Reworking an antibody Fv against a peptidase domain, one step at a time

The target is a peptidase, and the chain shown may be only one domain of it. Every structure and every verdict on binding in this text comes from calculation, not from laboratory measurement.

Target sequence: MIKSFGHRALKRLYEQDDGSRLPQDMVPRIAAILAALDSAGSPQDLDRPSLRLHPLKGKRQGKWAVTVRANWRITFSMSDGNAFDVDFEDYH

The binder is an antibody Fv, a VH domain paired with a VL domain. Residues are numbered sequentially along each chain, so the numbers may differ from standard antibody schemes.

Starting design: VH: EVQLVESGGGLVQPGGSLRLSCAASGFTFDVYNDHWVRQAPGKGLEWVGALRSSGTIHYNSNLKSRFTISRDTSKNTVYLQMNSLRAEDTAVYYCARSPATGGPNRLEYWGQGTLVTVSS VL: DIQMTQSPSSLSASVGDRVTITCRASESILVVISWYQQKPGKAPKLLIYNAKRLQSGVPSRFSGSGSGTDFTLTISSLQPEDFATYYCKQTYSNIRTFGQGTKVEIK

Modelled complex:
């Protein structure tokens, strides 16, 4: 299950099915990634080619990232089959 | 006890119009998406359309020119307006409700359906 | 529109059998699929959502798996009340689509 968000627009999409605060062309894929996080028992359950799952390093060690599209990522941590600090970021 | 009850079905001639209602009661959550799904006799399920909690509406590509979904929140009722009806629109019409949490990917609650027959 | 292709269209089975139904999406839907059971004259009933999440009140003999384009509904030990028609549905697209259905009949 998803227990917390670092991004208000993601929270709004997940809790209210309201994607109006997100890039509209990305909303279907963002929603699908949130569904996958909700179903996941571990980060490896998101290890699919199109998602490009990878661990983050340094200050963000213990977090993971998946690709929405282009430079846009969803980042999260997982513990006991729950996802935390789910965030939506533009990587440069 | 949560409940969805469809009404307004019946016999109508080709080219005619009909409005179906779906009355919702007993729900304790206030964020949901409402769907219409139909089933022709002896056939599978066909999604007709959805009205999201945001007010956005999506339609089956083949039906959107003739069918309109609306909501009256004061009556907790969703409508399906069907125009220019054809014989192939003969079906049981179900309303279904999806919780918004986790995205609109499950039709958790269903009405019992109302039969629409389009025949000369 | 995303096409959902179920197979088989029908099957005959005995009580106690393991039953497997497949659904293929015409493009990746990640895990955004749900499974429904329908008995004659009744409304459909939700079984599984998000590919593998069991709906509350659904017996544990039902399970779902898959990701991307290929998905499976499994009944580990068929019971008399499980003879019904089963549908998959994708919600990845704003335009939802059902599979054609799989009828499970008594042998």

In the starting model, VH sits over the end of one target helix and the loop after it. In CDR-H1, Val31 rests on the target's Gln16 and Asn33 hydrogen-bonds to Asp17. In CDR-H2, Arg52 forms a salt bridge with Asp17, and the Ser53 side chain hydrogen-bonds to the backbone of Gln16. In CDR-H3, Ala100 touches Gln16 and Asp17, Gly102 pairs backbone to backbone with Tyr14, and Pro104 lies against Asp17. VL covers a neighboring helical surface rich in alanine. Its Leu30, Val31, Val32 and Tyr92 meet Ala32, Ala35 and Ala36, while Asn50, Lys52 and Arg53 reach the more polar edge around Asp38, Ser39 and Asp45. Ser67, in the framework, hydrogen-bonds to Arg48. Each step below starts from the best design so far, called the template.

The first step tries VH G102S/VL Y92H. Gly102, in CDR-H3, contributes the backbone hydrogen bond to the target's Tyr14, and Tyr92, in CDR-L3, lies against Ala32. The pair is predicted to bind worse, so the template stays as it was. The model gives no dependable placement for either new residue. Histidine is smaller and more polar than tyrosine, which may suit the alanine surface less, but the two substitutions can't be separated here.

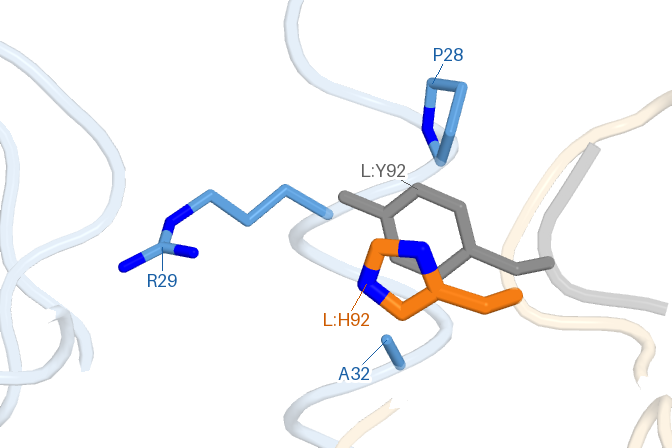
VL Y92H near the target's Pro28, Arg29 and Ala32, with the old side chain in gray, the new one in orange and the target's residues in blue. Here and below, any dashes link polar atoms that lie close in one sampled model; the description keeps to bonds found in a majority of the models.

The second step stays in CDR-L1 with VL L30Q/V31I. Leu30 touches the target's Ala32, and Val31 touches Ala35 and Ala36. The calculation disfavors this variant, and the template is kept. Its pose is too uncertain to read new contacts from. A likely contributor is glutamine, which puts a polar group where leucine offered a greasy one to an alanine; isoleucine is a much milder change from valine.

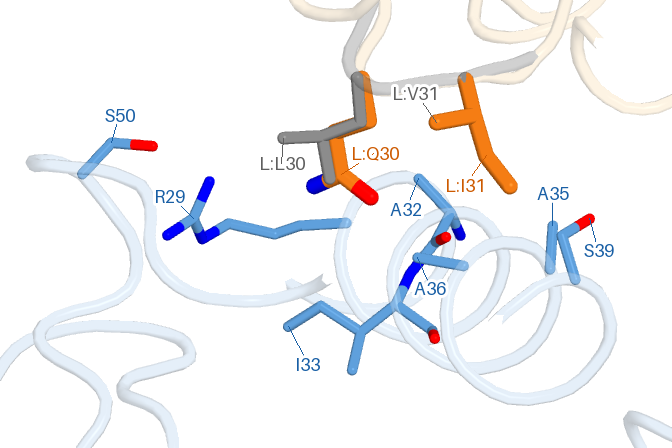
VL L30Q/V31I, laid onto the earlier design's pose, near the target's Arg29, Ala32, Ile33, Ala35, Ala36, Ser39 and Ser50.

Next comes VH N33T/R52V. Both old residues address the target's Asp17: Asn33 from CDR-H1 through a hydrogen bond, and Arg52 from CDR-H2 through a salt bridge. Together the substitutions are predicted to bind worse, and neither is carried forward. The variant has no reliable pose, but valine has no charge with which to answer an aspartate, so losing the salt bridge is a plausible cause.

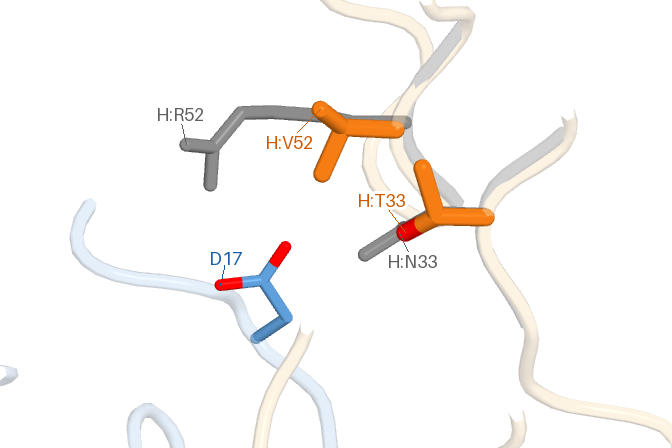
VH N33T/R52V, laid onto the earlier design's pose, near the target's Asp17.

The fourth step combines VH A100R/G102W/VL R53A. Ala100 touches Gln16 and Asp17 on the target, and Gly102 holds its backbone bond to Tyr14. Arg53, in CDR-L2, forms a salt bridge with Asp38, hydrogen-bonds to that residue's backbone and rests on Ser39. The calculation disfavors the triple variant, so the template is unchanged. No trustworthy contacts emerge for the new residues. Alanine at VL 53 cannot pair with Asp38's charge, which may play a part, though three simultaneous changes leave the blame unassigned.

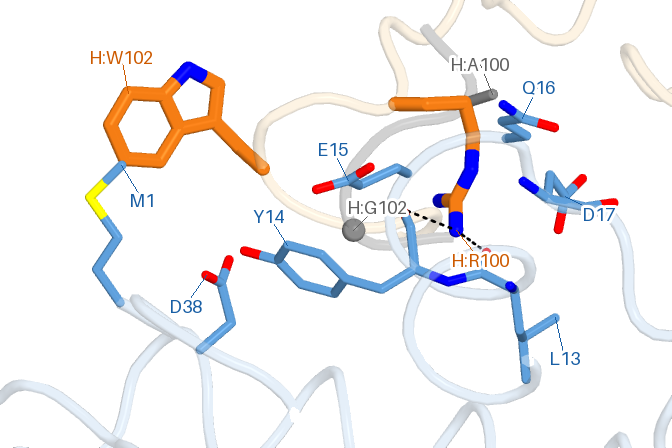
VH A100R/G102W near the target's Met1, Leu13, Tyr14, Glu15, Gln16, Asp17 and Asp38.

The fifth step is VH N33H/R52H/VL K52L. The two VH residues are again the partners of Asp17. Lys52, in CDR-L2, lies on the target's Ser39 and forms a salt bridge with Asp45. This set, too, is predicted to bind worse and is dropped. The new side chains cannot be placed with confidence. Histidine carries a full positive charge less readily than arginine, and leucine carries none, so weaker pairing with the target's acidic residues is a reasonable guess.

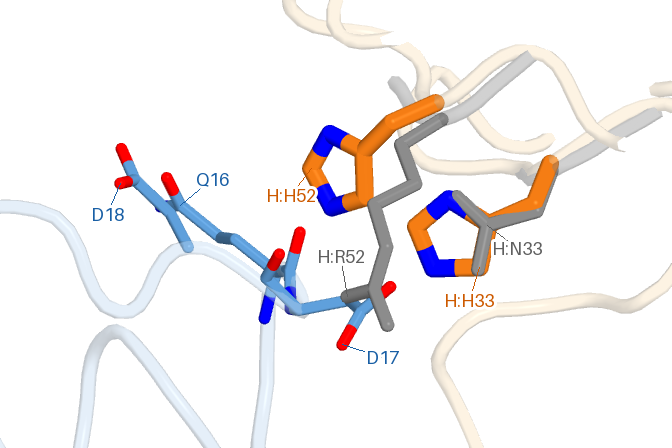
VH R52H/N33H, laid onto the earlier design's pose, near the target's Gln16, Asp17 and Asp18.

In the next step, VH S53H/VL L30E, one substitution falls on each chain. The Ser53 side chain hydrogen-bonds to the backbone of the target's Gln16, and Leu30 covers Ala32. The variant is disfavored by the calculation, leaving the template in place. Its pose is not dependable either. Glutamate places a charge against a small nonpolar residue, a probable mismatch, while the share owed to histidine remains unknown.

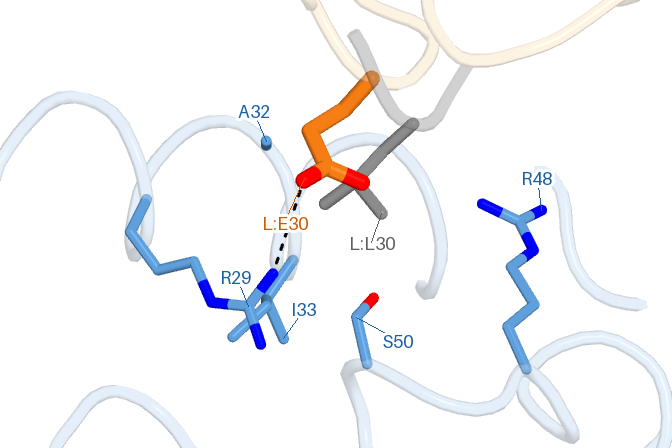
VL L30E near the target's Arg29, Ala32, Ile33, Arg48 and Ser50.

The seventh step is VH V31H/VL V31I/Y92F. VH Val31 touches Gln16, VL Val31 touches Ala35 and Ala36, and VL Tyr92 touches Ala32. The trio is predicted to bind better, and all three substitutions enter the template. Each new side chain keeps its predecessor's contacts, and VH Thr101 gains a hydrogen bond to the backbone of Glu15. In exchange, VL Asn50 loses its backbone hydrogen bond to Ser39, and VL Lys52 loses both its contact with Ser39 and its salt bridge with Asp45. Isoleucine's extra bulk may suit the alanine surface, but the gain belongs to the set.

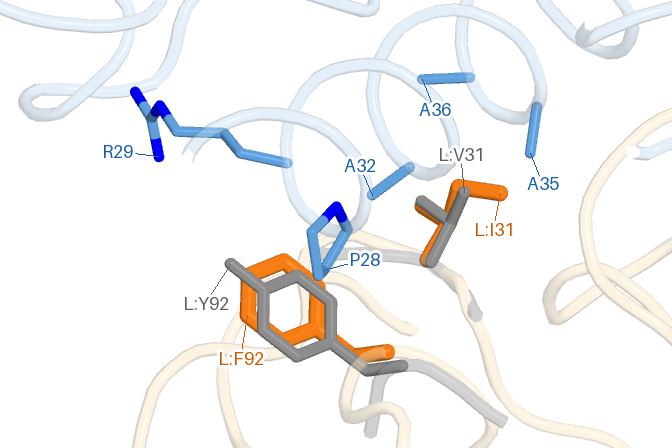
VL V31I/Y92F near the target's Pro28, Arg29, Ala32, Ala35 and Ala36.

Then comes VH H58Y/P104H. His58, in CDR-H2, has no steady contact with the target, whereas Pro104, in CDR-H3, now lies against Ala31 and Ala35. The calculation favors this pair, and both substitutions join the template. Yet neither Tyr58 nor His104 makes a steady contact, and the proline's contacts are gone. VL Ser67 gains a hydrogen bond to Arg48. These contacts do not clearly explain the improvement.

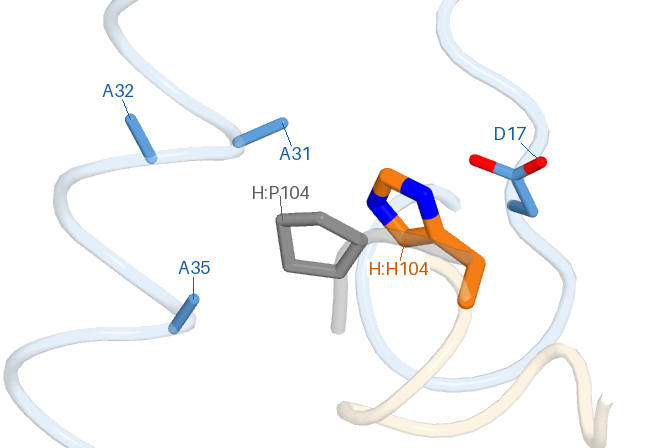
VH P104H near the target's Asp17, Ala31, Ala32 and Ala35.

The ninth step returns to CDR-H2 with VH R52N/S54I. Arg52 still holds its salt bridge with Asp17, and Ser54 touches the neighboring Asp18. The variant is predicted to bind far worse, and the template stands. No dependable pose is available. Asparagine is polar but uncharged, so it cannot replace the salt bridge; greasy isoleucine beside an aspartate may add to the harm.

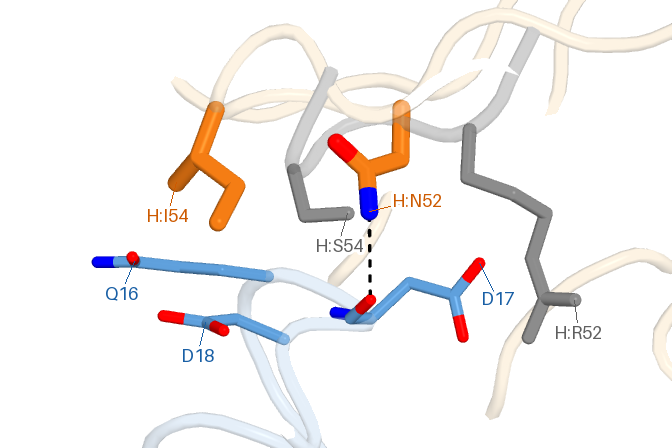
VH S54I/R52N near the target's Gln16, Asp17 and Asp18.

The following step is VH G102M/H104K. Gly102 still bonds through its backbone to Tyr14, and His104 has no steady target contact. The calculation strongly disfavors the combination, and neither substitution is kept. With the pose uncertain, the contacts offer no firm explanation, and the two effects cannot be told apart.

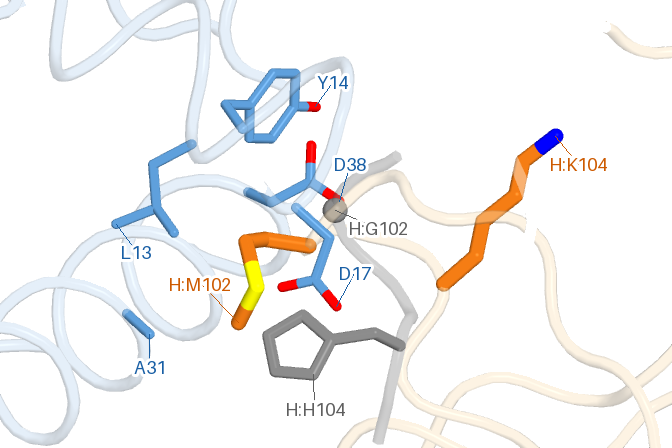
VH G102M/H104K near the target's Leu13, Tyr14, Asp17, Ala31 and Asp38.

The eleventh step is VH S53N/VL F92Y, the second of which restores the starting tyrosine. Ser53 hydrogen-bonds to the backbone of Gln16, and Phe92 touches Arg29 and Ala32. The pair is predicted to bind better and is carried forward. Asn53 keeps the hydrogen bond and also rests against Gln16, while Tyr92 keeps both of phenylalanine's contacts. The longer asparagine side chain may account for the added contact, though the step does not isolate its effect.

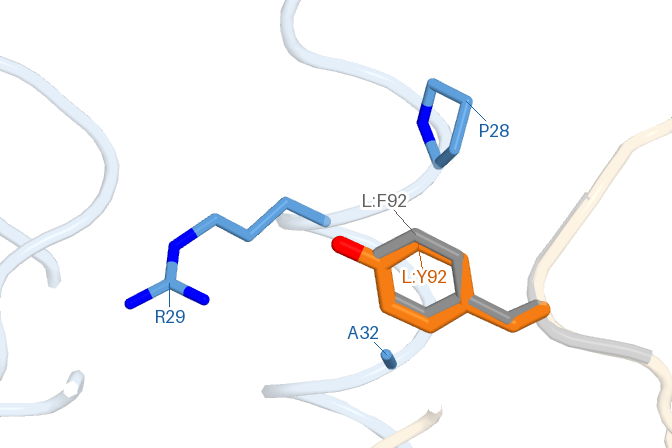
VL F92Y near the target's Pro28, Arg29 and Ala32.

Now a single substitution, VH G102R, is made at the residue whose backbone meets Tyr14. It is favored by the calculation, and because it stands alone, the gain is its own. Arg102 keeps the backbone hydrogen bond, lies against Met1 and Tyr14, and forms a salt bridge with Asp38. VH Thr101 loses its hydrogen bond to the Glu15 backbone. The new pairing of opposite charges is the likeliest source of the benefit, and Arg102 becomes part of the template.

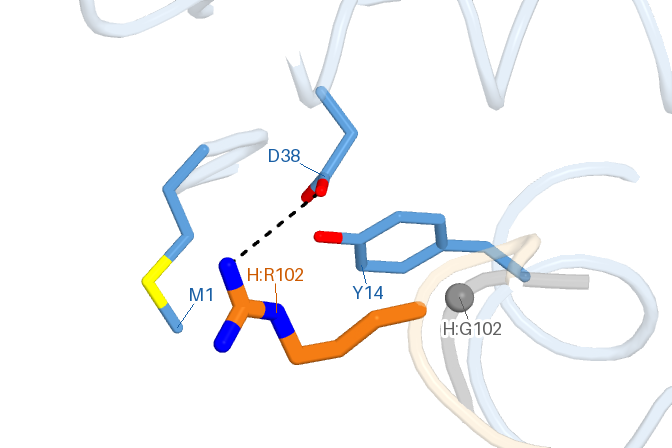
VH G102R near the target's Met1, Tyr14 and Asp38.

The next step, VL R53Q, concerns the other arginine that pairs with Asp38. The calculation finds practically no difference, and the template keeps Arg53. Gln53 gives up the salt bridge and rests on Ser39 instead. VH Arg102 also pairs with Asp38, which may be why the loss costs so little.

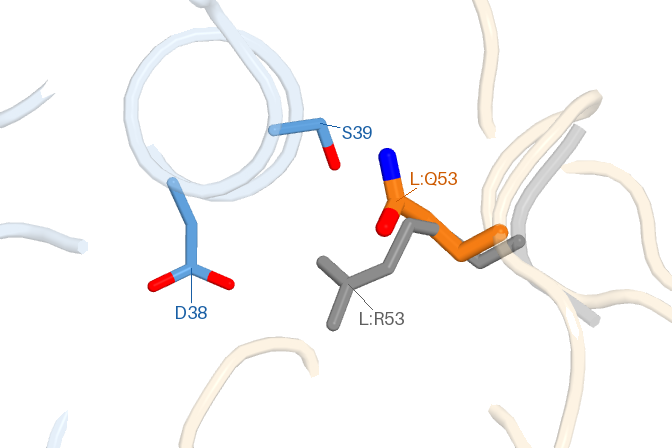
VL R53Q near the target's Asp38 and Ser39.

VL Y92N is tested next, again alone. Tyr92 lies against the target's Arg29 and Ala32. The asparagine variant is predicted to bind worse, so Tyr92 stays. Asn92 makes only slight contact with Pro28 and Ala32. It is smaller than tyrosine and lacks an aromatic ring, which fits the thinner contact.

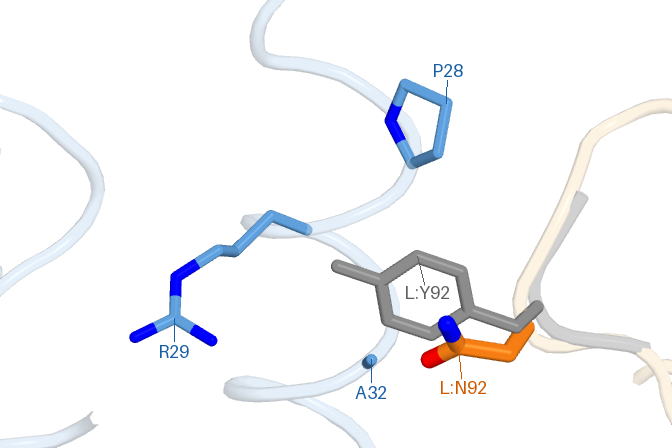
VL Y92N near the target's Pro28, Arg29 and Ala32.

VL S28Q follows, in CDR-L1, where Ser28 has no steady contact with the target. The verdict is about even, and the template is retained. The longer glutamine only grazes Ser50, probably too little to matter.

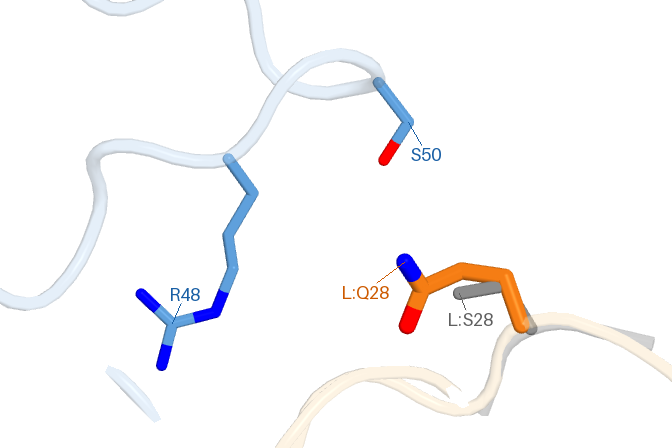
VL S28Q near the target's Arg48 and Ser50.

The last step is VH T101V/R102D. Thr101 touches Glu15, while Arg102 touches Met1 and Tyr14, bonds through its backbone to Tyr14 and pairs with Asp38. The double variant is predicted to bind far worse and is rejected. Val101 keeps the contact with Glu15, and Asp102 keeps the backbone bond, but the salt bridge is gone and a negative charge now sits close to Asp38. That repulsion is the likely main cause, although T101V was not tested alone.

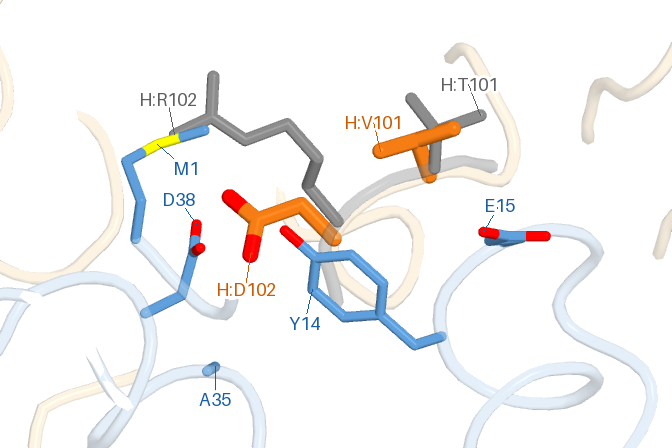
VH R102D/T101V near the target's Met1, Tyr14, Glu15, Ala35 and Asp38.

The best design is therefore the template that emerged from the G102R step. It differs from the start by VH V31H/S53N/H58Y/G102R/P104H and VL V31I, and it is predicted to bind far better than the starting design.

Final design: VH: EVQLVESGGGLVQPGGSLRLSCAASGFTFDHYNDHWVRQAPGKGLEWVGALRNSGTIYYNSNLKSRFTISRDTSKNTVYLQMNSLRAEDTAVYYCARSPATRGHNRLEYWGQGTLVTVSS VL: DIQMTQSPSSLSASVGDRVTITCRASESILIVISWYQQKPGKAPKLLIYNAKRLQSGVPSRFSGSGSGTDFTLTISSLQPEDFATYYCKQTYSNIRTFGQGTKVEIK

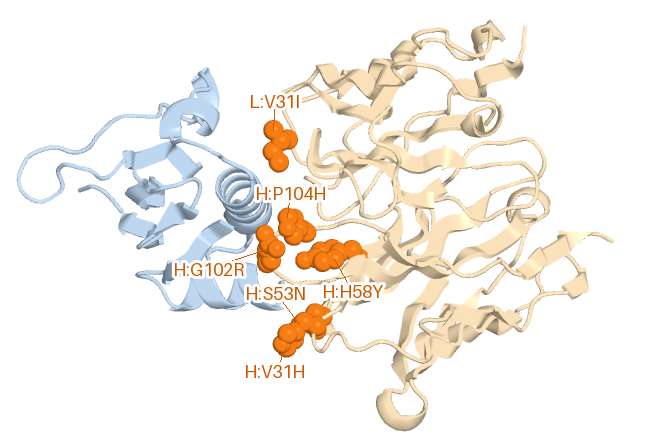
The whole final complex, with the target in pale blue, the binder in pale orange and the side chains that differ from the start as orange spheres.

What does this target want from a binder? The predictions favor positive charge facing its acidic residues. VH 102 is the clearest case: arginine, tested alone, helps by reaching Asp38, and aspartate there came with a large loss. Serine, tryptophan and methionine at the same position also appeared in losing sets, so size alone is not the answer. At VH 52, arginine facing Asp17 looks worth keeping, since valine, histidine and asparagine all fell in losing combinations. Its neighbor Asn33 is best left alone too, though its replacements were never tested apart from changes at Arg52. Around Gln16, asparagine at VH 53 and histidine at VH 31 belong to favored sets.

On the alanine-rich surface, the predictions favor greasy or aromatic side chains. VL 92 should carry a large aromatic ring: tyrosine and phenylalanine both appear in favored designs, while asparagine alone is disfavored. Leucine at VL 30 is the safer choice, as glutamine and glutamate both accompanied losses. Isoleucine at VL 31 is acceptable, having featured in one losing set and one winning set. VL 53 tolerates glutamine once VH Arg102 is present, and VL 28 appears to matter little. The benefit of VH H58Y/P104H is best taken as a pair, without a contact-based rule. Above all, avoid negative charge near Asp38, loss of the positive charge facing Asp17, and polar or charged replacements where VL meets the alanines.